The binder covers a patch of its target, a nuclear transport factor 2 family protein from Mucilaginibacter, where a helix lies beside strands and loops and hydrophobic side chains mingle with acidic and polar ones.

The target's sequence is: MAKDFKLPVSIDHLQKFADDTVSIDEFLSVFFGDDQNNANMRQGLASYFYDNGGSPEVREFDIVDAKFDTNDLTGSFKCIFTVYYFFTCSDIKNDKRENITWKFKIDDTNLTIAFVGEEPWVWDGD

The starting design, a 94-residue minibinder, is: QVAELRRQIAEARREHREEIAYVRRMYAEEGAGGSEAFREEMAKYAAGNDEVQRKILTGEMSPEEAAEEAIQVIHLKYEFRIKMLIYKILELLA

Backbone model:
């Protein structure tokens, strides 16, 4: 099942983007620089790893490969991050950097951005 | 394609006028007394701006100030939409 969520966006932030004052990279950086938006994305990223147990947590992420299409107000980007696990009083860091690709659509009527993550990597029959 | 985009701009201008009229009517008929329903409706326009939303919902803004804030957001919202449509037209004509 794809992971998805919606977050509000202010018209002031959209206007700076529309005026070419900020790039798509800067727009996303500012948007996820908000503590609540950042927390929502970290939870979305961690949710891909819930089946591993250990209360997986994402503490930070980088955004790369950001793209935007003005025709339908959609875009994509990739989050790069590390997952931390807690198993019976221990804190275990996965040395591997994980990545999840997200697609988004700006709803300029309701002033929201909808985010949809790539399909989880799941192998039910194996 | 250009013709369709021009049609969308005209529709956006009509919707802009209608939404301004909606807010003004709601203020005049219900909101001047500061009803909770009015404040909740105006707060929707302050999406992504938690401080302004809080001021509207708590009554720190007067009903008139809340309506003026919503109208300002409506102006900017339709300016954004029309600007994006104009950019598409310019791209097609390039």
């Amino acid at each position: 099942m794809a992971k998805d969520f919606k977050l509000p966006v202010s018209i002031d932030h959209l206007q700076k983007f529309a005026d070419d004052t900020v790039s798509i990279d800067e727009f996303l950086s500012v948007f996820f620089g908000d503590d609540q938006n950042n927390a929502n994305m970290r939870q979305g990223l961690a949710s891909y790893f819930y089946d591993n147990g250990g209360s997986p947590e994402v503490r930070e992420f980088d955004i790369v490969d950001a793209k935007f299409d003005t025709n339908d107000l959609t875009g994509s980007f990739k989050c790069i991050f590390t997952v931390y696990y807690f198993f019976t009083c221990s804190d275990i860091k996965n040395d591997k950097r994980e990545n999840i690709t997200w697609k988004f659509k700006i709803d300029d009527t309701n002033l929201t951005i909808a985010f949809v993550g790539e399909e989880p990597w799941v192998w039910d029959g194996d | 394609q250009v013709a369709e985009l021009r049609r969308q701009i005209a529709e956006a201008r009509r919707e802009h006028r209608e939404e301004i009229a909606y807010v003004r009517r709601m203020y005049a008929e219900e909101g001047a007394g500061g009803s909770e329903a009015f404040r909740e409706e105006m707060a929707k326009y302050a999406a992504g701006n938690d401080e302004v939303q809080r001021k509207i919902l708590t009554g720190e803004m007067s009903p008139e100030e809340a309506a003026e804030e919503a109208i300002q957001v409506i102006h900017l919202k339709y300016e954004f939409r029309i600007k994006m449509l104009i950019y598409k037209i310019l791209e097609l004509l390039a």

The binder's fourth helix does most of the touching. It meets the target's helix from Ile11 to Asp19 and reaches the loops bearing Asn71 and Asp108, while Ala47, in a binder loop, rests on target Leu111. Structures and changes in binding all come from computer prediction, not from laboratory measurement. Each step alters the parent, meaning the best design so far, and is compared with it.

What happens when the binder takes Asp50Tyr in its third helix and Glu79Asn in its fourth? The pair is predicted to impair binding. Asp50 only grazes target Gln36, whereas tyrosine lies against Gln36 and Pro8. Position 79 gives up its faint touch on target Gln15, and binder Leu76 loses its backbone hydrogen bond to that residue. These losses may outweigh the new packing, though neither change is isolated.

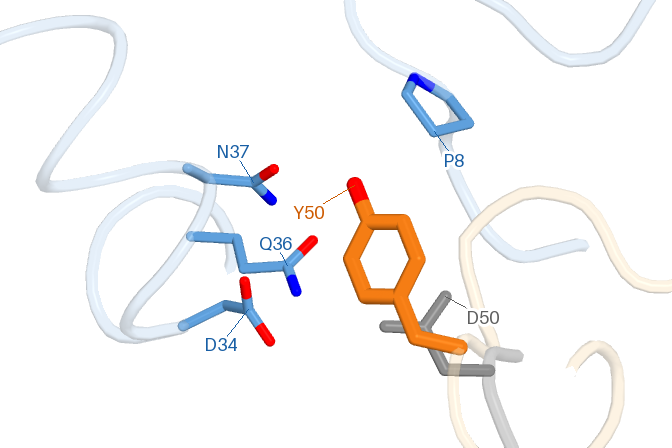
Asp50Tyr is shown with the old side chain gray, the new one orange, and target Pro8, Asp34, Gln36 and Asn37 blue. The close-ups each come from a single predicted structure, whose polar contacts are dashed; the description keeps to bonds found in a majority of the models.

Does His16Lys, in the binder's first helix, make a difference? Predicted binding stays about the same. Neither side chain keeps contact with the target. Binder Lys77 shifts its packing from target Asp108, Thr109 and Leu111 to Ile11, with no evident net effect.

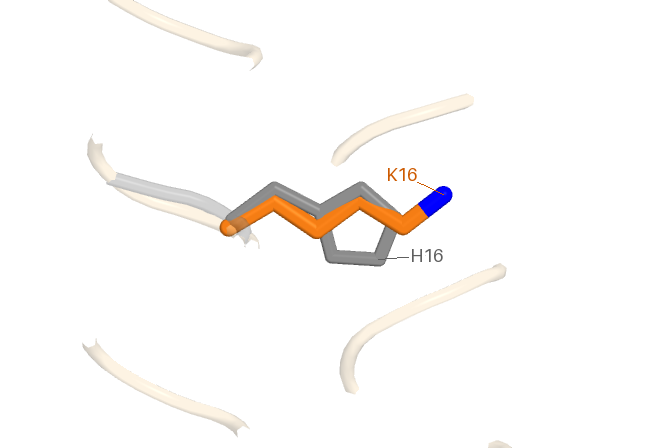
His16Lys is shown, with no target residue near enough to draw.

How does Gly48Thr fare in the binder's loop? It brings a predicted loss. Glycine brushes target Pro8, Val9 and Ser10, and threonine settles against them, but neighboring Ala47 comes off target Leu111. A branched side chain allows fewer backbone shapes than glycine, so it may distort the loop.

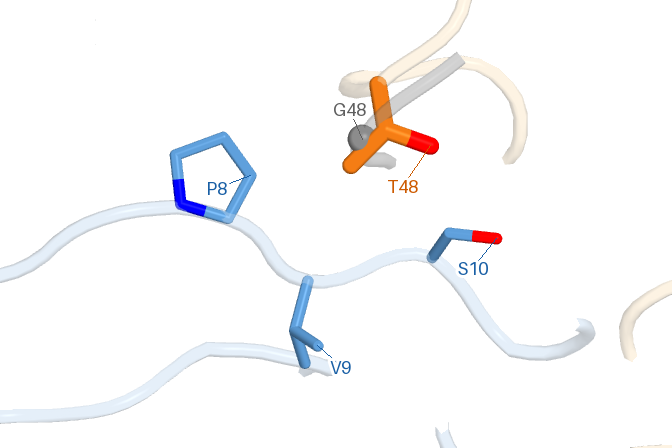
Gly48Thr appears beside target Pro8, Val9 and Ser10.

What about reversing a charge in the binder's first helix with Glu18Arg? The prediction hardly moves. Neither glutamate nor arginine engages the target steadily, which probably explains why the charge counts for so little.

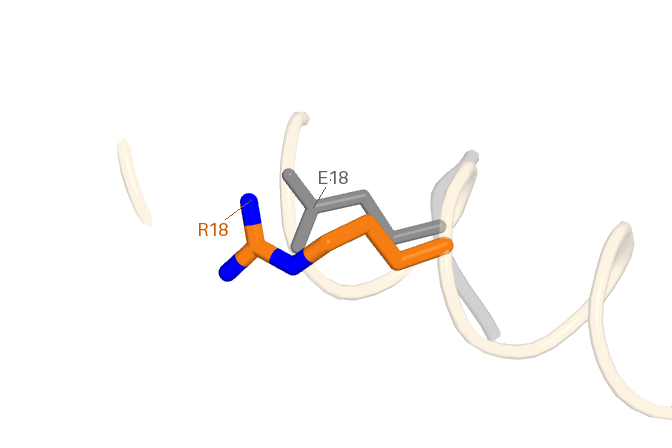
Glu18Arg is shown, with no target residue within drawing range.

Does the binder's third helix prefer a hydrophobic side chain, as in Asp50Leu? This step leaves predicted binding essentially unchanged. Leucine, like aspartate, merely skims target Gln36, so it seems to find little surface to bury.

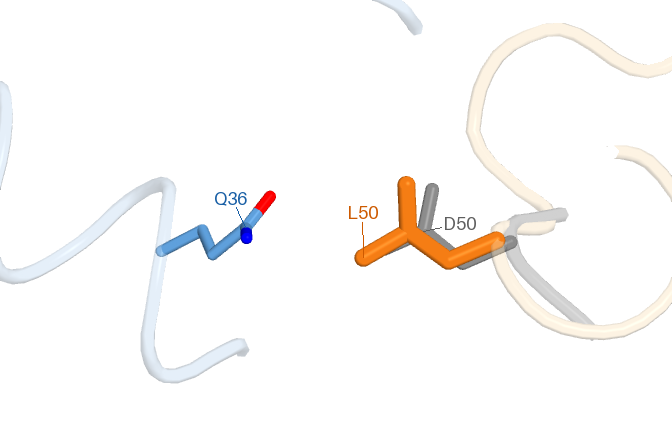
Asp50Leu appears next to target Gln36.

What follows from pairing Ala47Met in the binder's loop with Arg81Gln in its fourth helix? The result is a large predicted loss. In the parent, Ala47 touches target Leu111, and Arg81 makes a salt bridge with target Asp108 and a hydrogen bond to Thr109. The variant cannot be placed reliably, so its contacts are unknown. Neutral glutamine cannot form that bridge, but this step alone does not divide the blame.

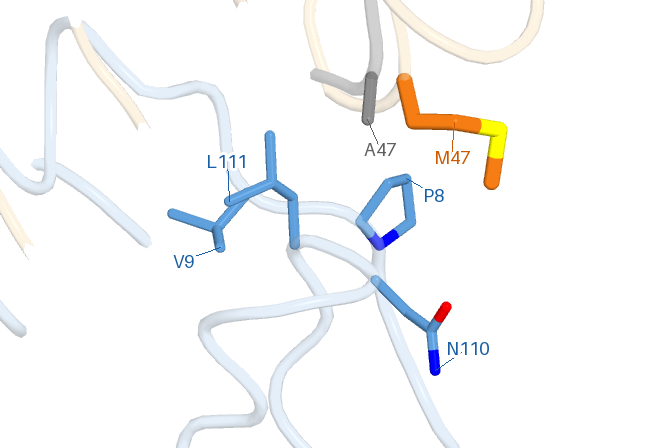
Ala47Met is drawn with target Pro8, Val9, Asn110 and Leu111.

How does a polar side chain do in the binder's fourth helix, with Leu76Asn? It is predicted to impair binding. Leucine leans on target Ile11 and makes a backbone hydrogen bond to Gln15. Asparagine touches both, but the hydrogen bond disappears, and an amide is probably a poorer partner for hydrophobic Ile11.

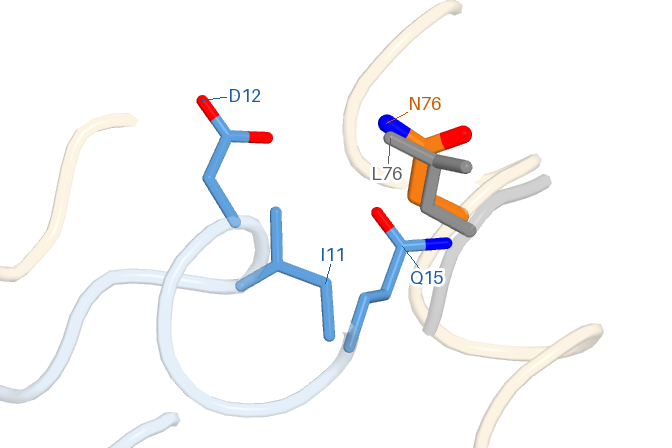
Leu76Asn is drawn with target Ile11, Asp12 and Gln15.

And Phe80Asp, one turn along the same helix? Predicted binding falls sharply. Phenylalanine sits against target Leu14, Ala18 and Asp108, while the variant finds no dependable position. Aspartate likely leaves the hydrophobic surface uncovered and brings a negative charge close to Asp108.

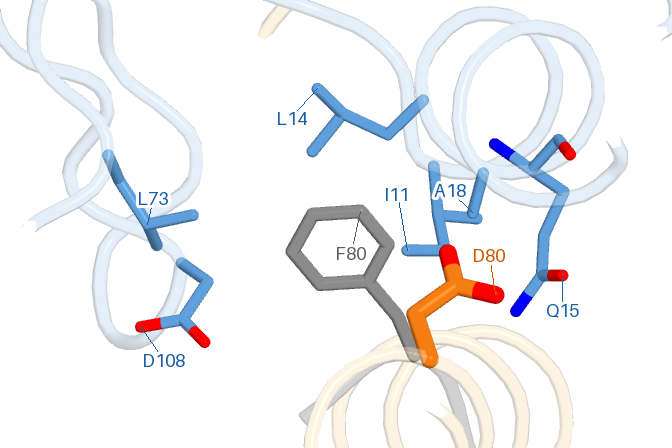
Phe80Asp is laid onto the parent's pose, among target Ile11, Leu14, Gln15, Ala18, Leu73 and Asp108.

What does Ala47Met do to the binder by itself? It gives a predicted loss. Methionine contacts target Pro8 in place of Leu111, as though too long for alanine's spot. The loss is smaller than when Arg81Gln accompanies it, which suggests that removing the arginine carries its own cost.

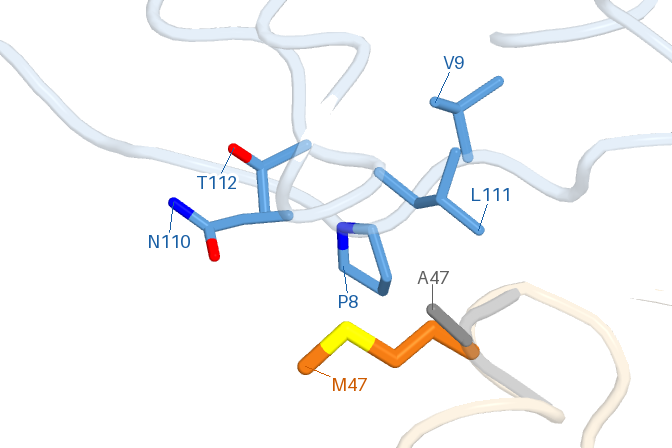
Ala47Met appears with target Pro8, Val9, Asn110, Leu111 and Thr112.

What of two conservative binder changes, Ala47Val and Lys83Arg? Together they are predicted to impair binding. Valine keeps target Leu111 and adds Pro8. In the fourth helix, arginine preserves lysine's packing against target Ala18 and its salt bridge with Asp19. The contacts do not explain this outcome.

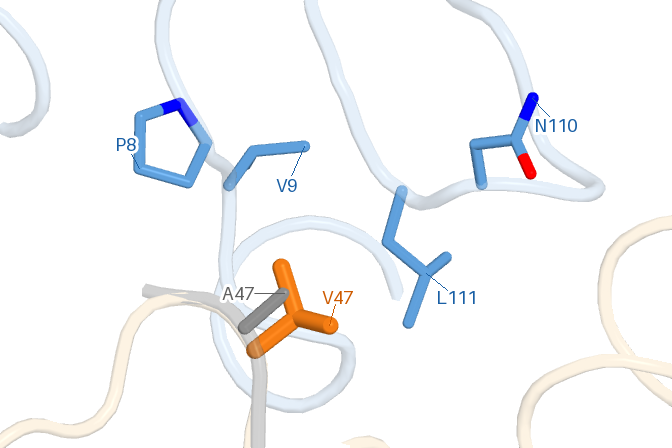
Ala47Val is shown near target Pro8, Val9, Asn110 and Leu111.

How does the binder respond to Ala47Glu with Arg81Lys? The predicted loss is large, and no trustworthy arrangement of the complex emerges. Glutamate would put a charge where alanine meets target Leu111. Lysine stays positive, but may not reach both target Asp108 and Thr109 as arginine's broad tip does. Either change could be responsible.

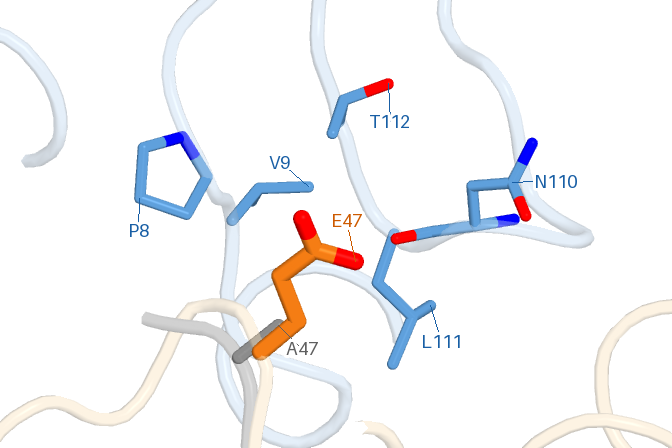
Ala47Glu is overlaid on the parent's pose, with target Pro8, Val9, Asn110, Leu111 and Thr112.

What if Ala47Glu comes instead with Lys88Leu, in the binder's fourth helix? This too is predicted to impair binding severely, leaving the binder's placement uncertain. Lys88 lies against target Asn71 and hydrogen bonds to its backbone, a bond leucine's side chain cannot make. Glutamate at 47 is a suspect shared with the previous step, although neither step tests it alone.

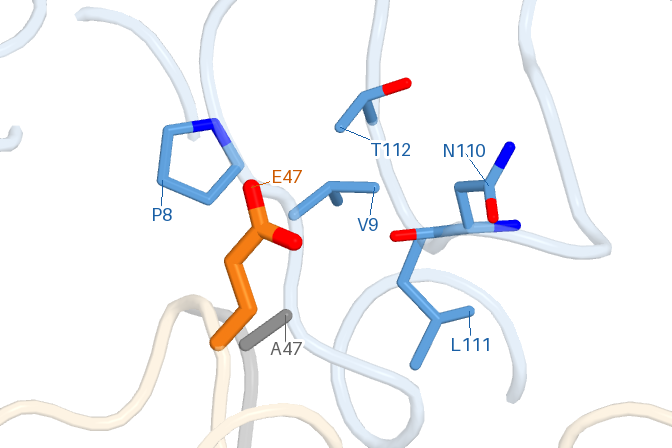
Target Pro8, Val9, Asn110, Leu111 and Thr112 accompany Ala47Glu, with this variant laid onto the parent's pose.

Do histidines suit the binder's fourth helix, through Phe80His and Glu91His? A steep predicted loss follows, with no reliable view of the new contacts. Histidine keeps a ring but is smaller and more polar than phenylalanine, so it may cover target Leu14 and Ala18 poorly. Glu91 only brushes target Thr70 and Asn71, making position 80 the likelier, though unproven, cause.

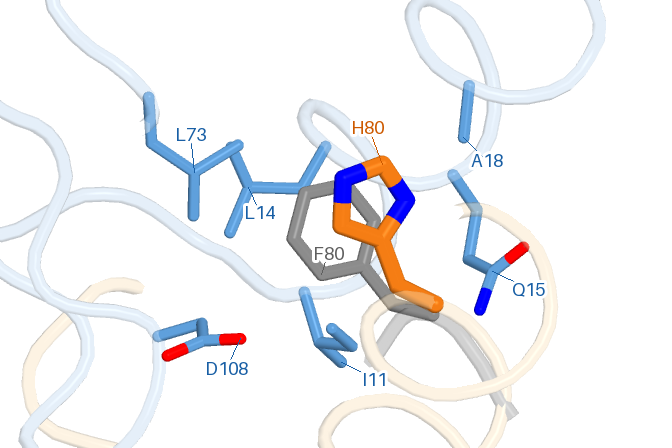
Phe80His is set on the parent's pose, amid target Ile11, Leu14, Gln15, Ala18, Leu73 and Asp108.

What comes of making that helix more hydrophobic with Arg81Leu and Glu91Trp? The pair is predicted to impair binding greatly, and the binder has no clear seat. Leucine cannot reproduce arginine's polar bonds to target Asp108 and Thr109. Tryptophan adds bulk where glutamate grazes target Thr70 and Asn71, and its share of the loss is unknown.

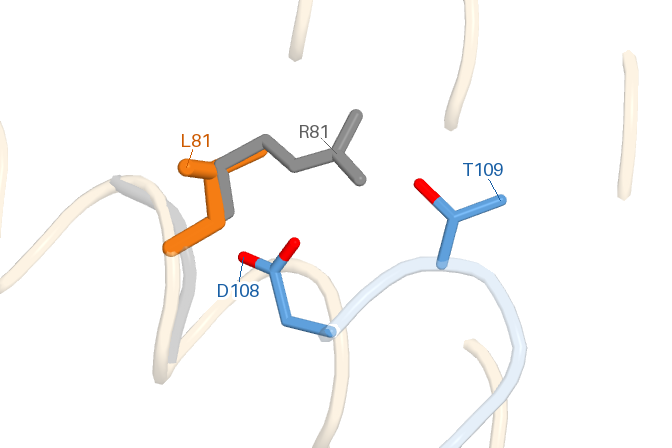
Arg81Leu is laid onto the parent's pose, beside target Asp108 and Thr109.

How about Tyr87Lys, also in the binder's fourth helix? This change is predicted to improve binding. Lysine retains tyrosine's hydrogen bond to the backbone of target Ala18, adds a salt bridge with Asp20 and rests against Thr70. A flexible, positive side chain appears to suit this acidic edge, even though binder Asp50 now sits near the like charge of target Asp34. The variant replaces the starting design as the parent.

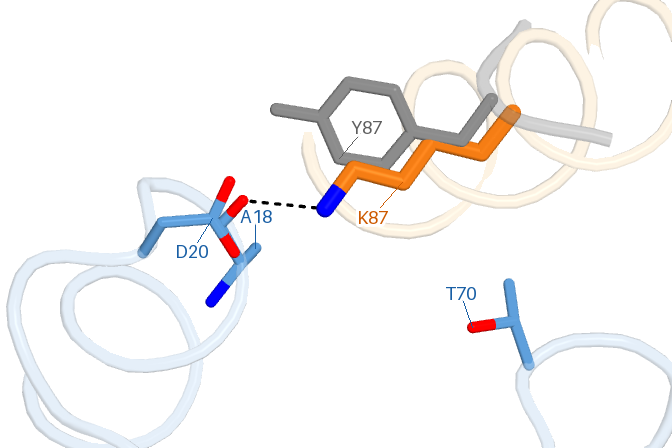
Tyr87Lys is drawn with target Ala18, Asp20 and Thr70.

With Lys87 in place, what do Tyr22Arg and Lys88Ile do to the binder? They yield a predicted gain, and both are carried forward. Position 22, in the first helix, has no lasting target contact before or after. Isoleucine gives up lysine's hydrogen bond to target Asn71 but nestles against both Thr70 and Asn71, and binder Asp50 is no longer close to target Asp34. The broader packing is a plausible cause, but the two changes are not separated.

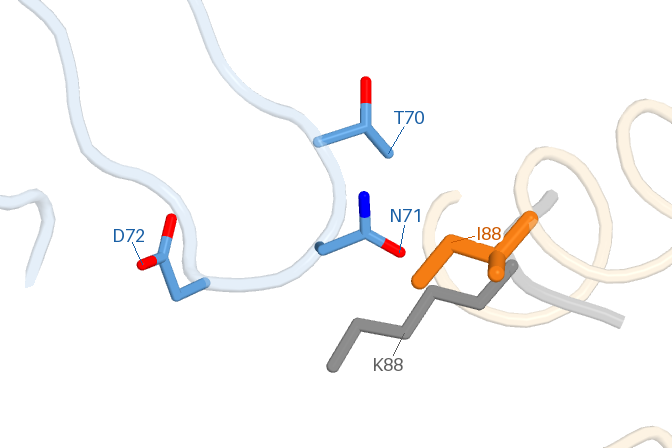
Lys88Ile is shown beside target Thr70, Asn71 and Asp72.

How does this new parent take Phe80Tyr with Arg81Ile? It suffers a large predicted loss, and the variant cannot be positioned with confidence. Tyrosine adds a hydroxyl to a ring that sits against target Leu14, Ala18 and Asp108, while isoleucine cannot make arginine's bonds to Asp108 and Thr109. Crowding, the missing bonds or both could account for it.

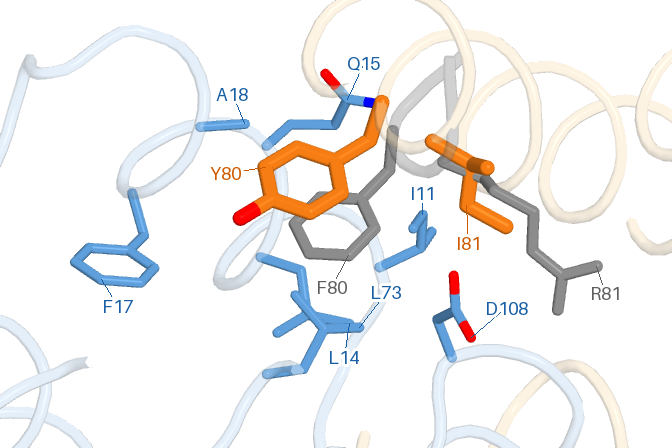
Phe80Tyr and Arg81Ile are overlaid on the parent's pose, with target Ile11, Leu14, Gln15, Phe17, Ala18, Leu73 and Asp108.

The best design overall carries Tyr22Arg, Tyr87Lys and Lys88Ile. It is predicted to bind far better than the starting design, and its interface is modelled with confidence.

Its sequence is: QVAELRRQIAEARREHREEIARVRRMYAEEGAGGSEAFREEMAKYAAGNDEVQRKILTGEMSPEEAAEEAIQVIHLKYEFRIKMLIKIILELLA

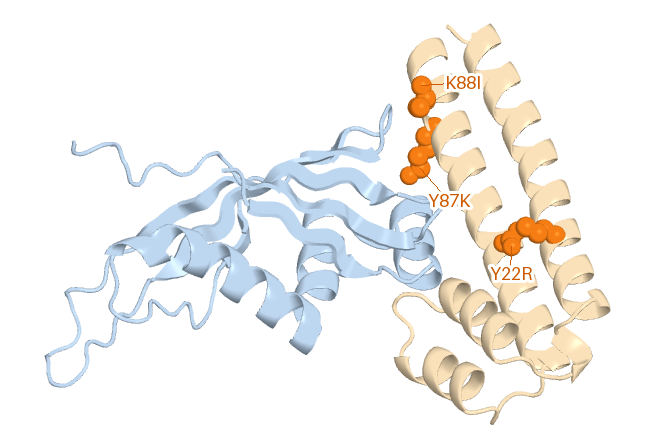
The whole final complex shows the target pale blue and the binder pale orange, with the side chains changed by Tyr22Arg, Tyr87Lys and Lys88Ile as orange spheres.

Against this target, the predictions favor a helix with a hydrophobic stripe. Binder Val73 and Leu76 cover target Ile11, Phe80 covers Leu14 and Ala18, and Met84 meets Ala18, Phe68, Thr70 and Leu73. Beside that stripe they favor positive side chains matched to the target's aspartates: binder Arg81 with Asp108, Lys83 with Asp19 and Lys87 with Asp20. Isoleucine at 88 fits against target Thr70 and Asn71, although its predicted benefit is seen only alongside Tyr22Arg.

The predictions also favor keeping the binder's loop small, with Ala47 and Gly48, since larger residues there can touch more of the target and still fare worse. They argue against polar asparagine at 76 and against replacing Phe80 or Arg81: every variant lacking either shows a large predicted loss, though only Phe80Asp is tested alone. The single changes at binder positions 16, 18 and 50, which have little or no contact with the target, leave predicted binding about where it is.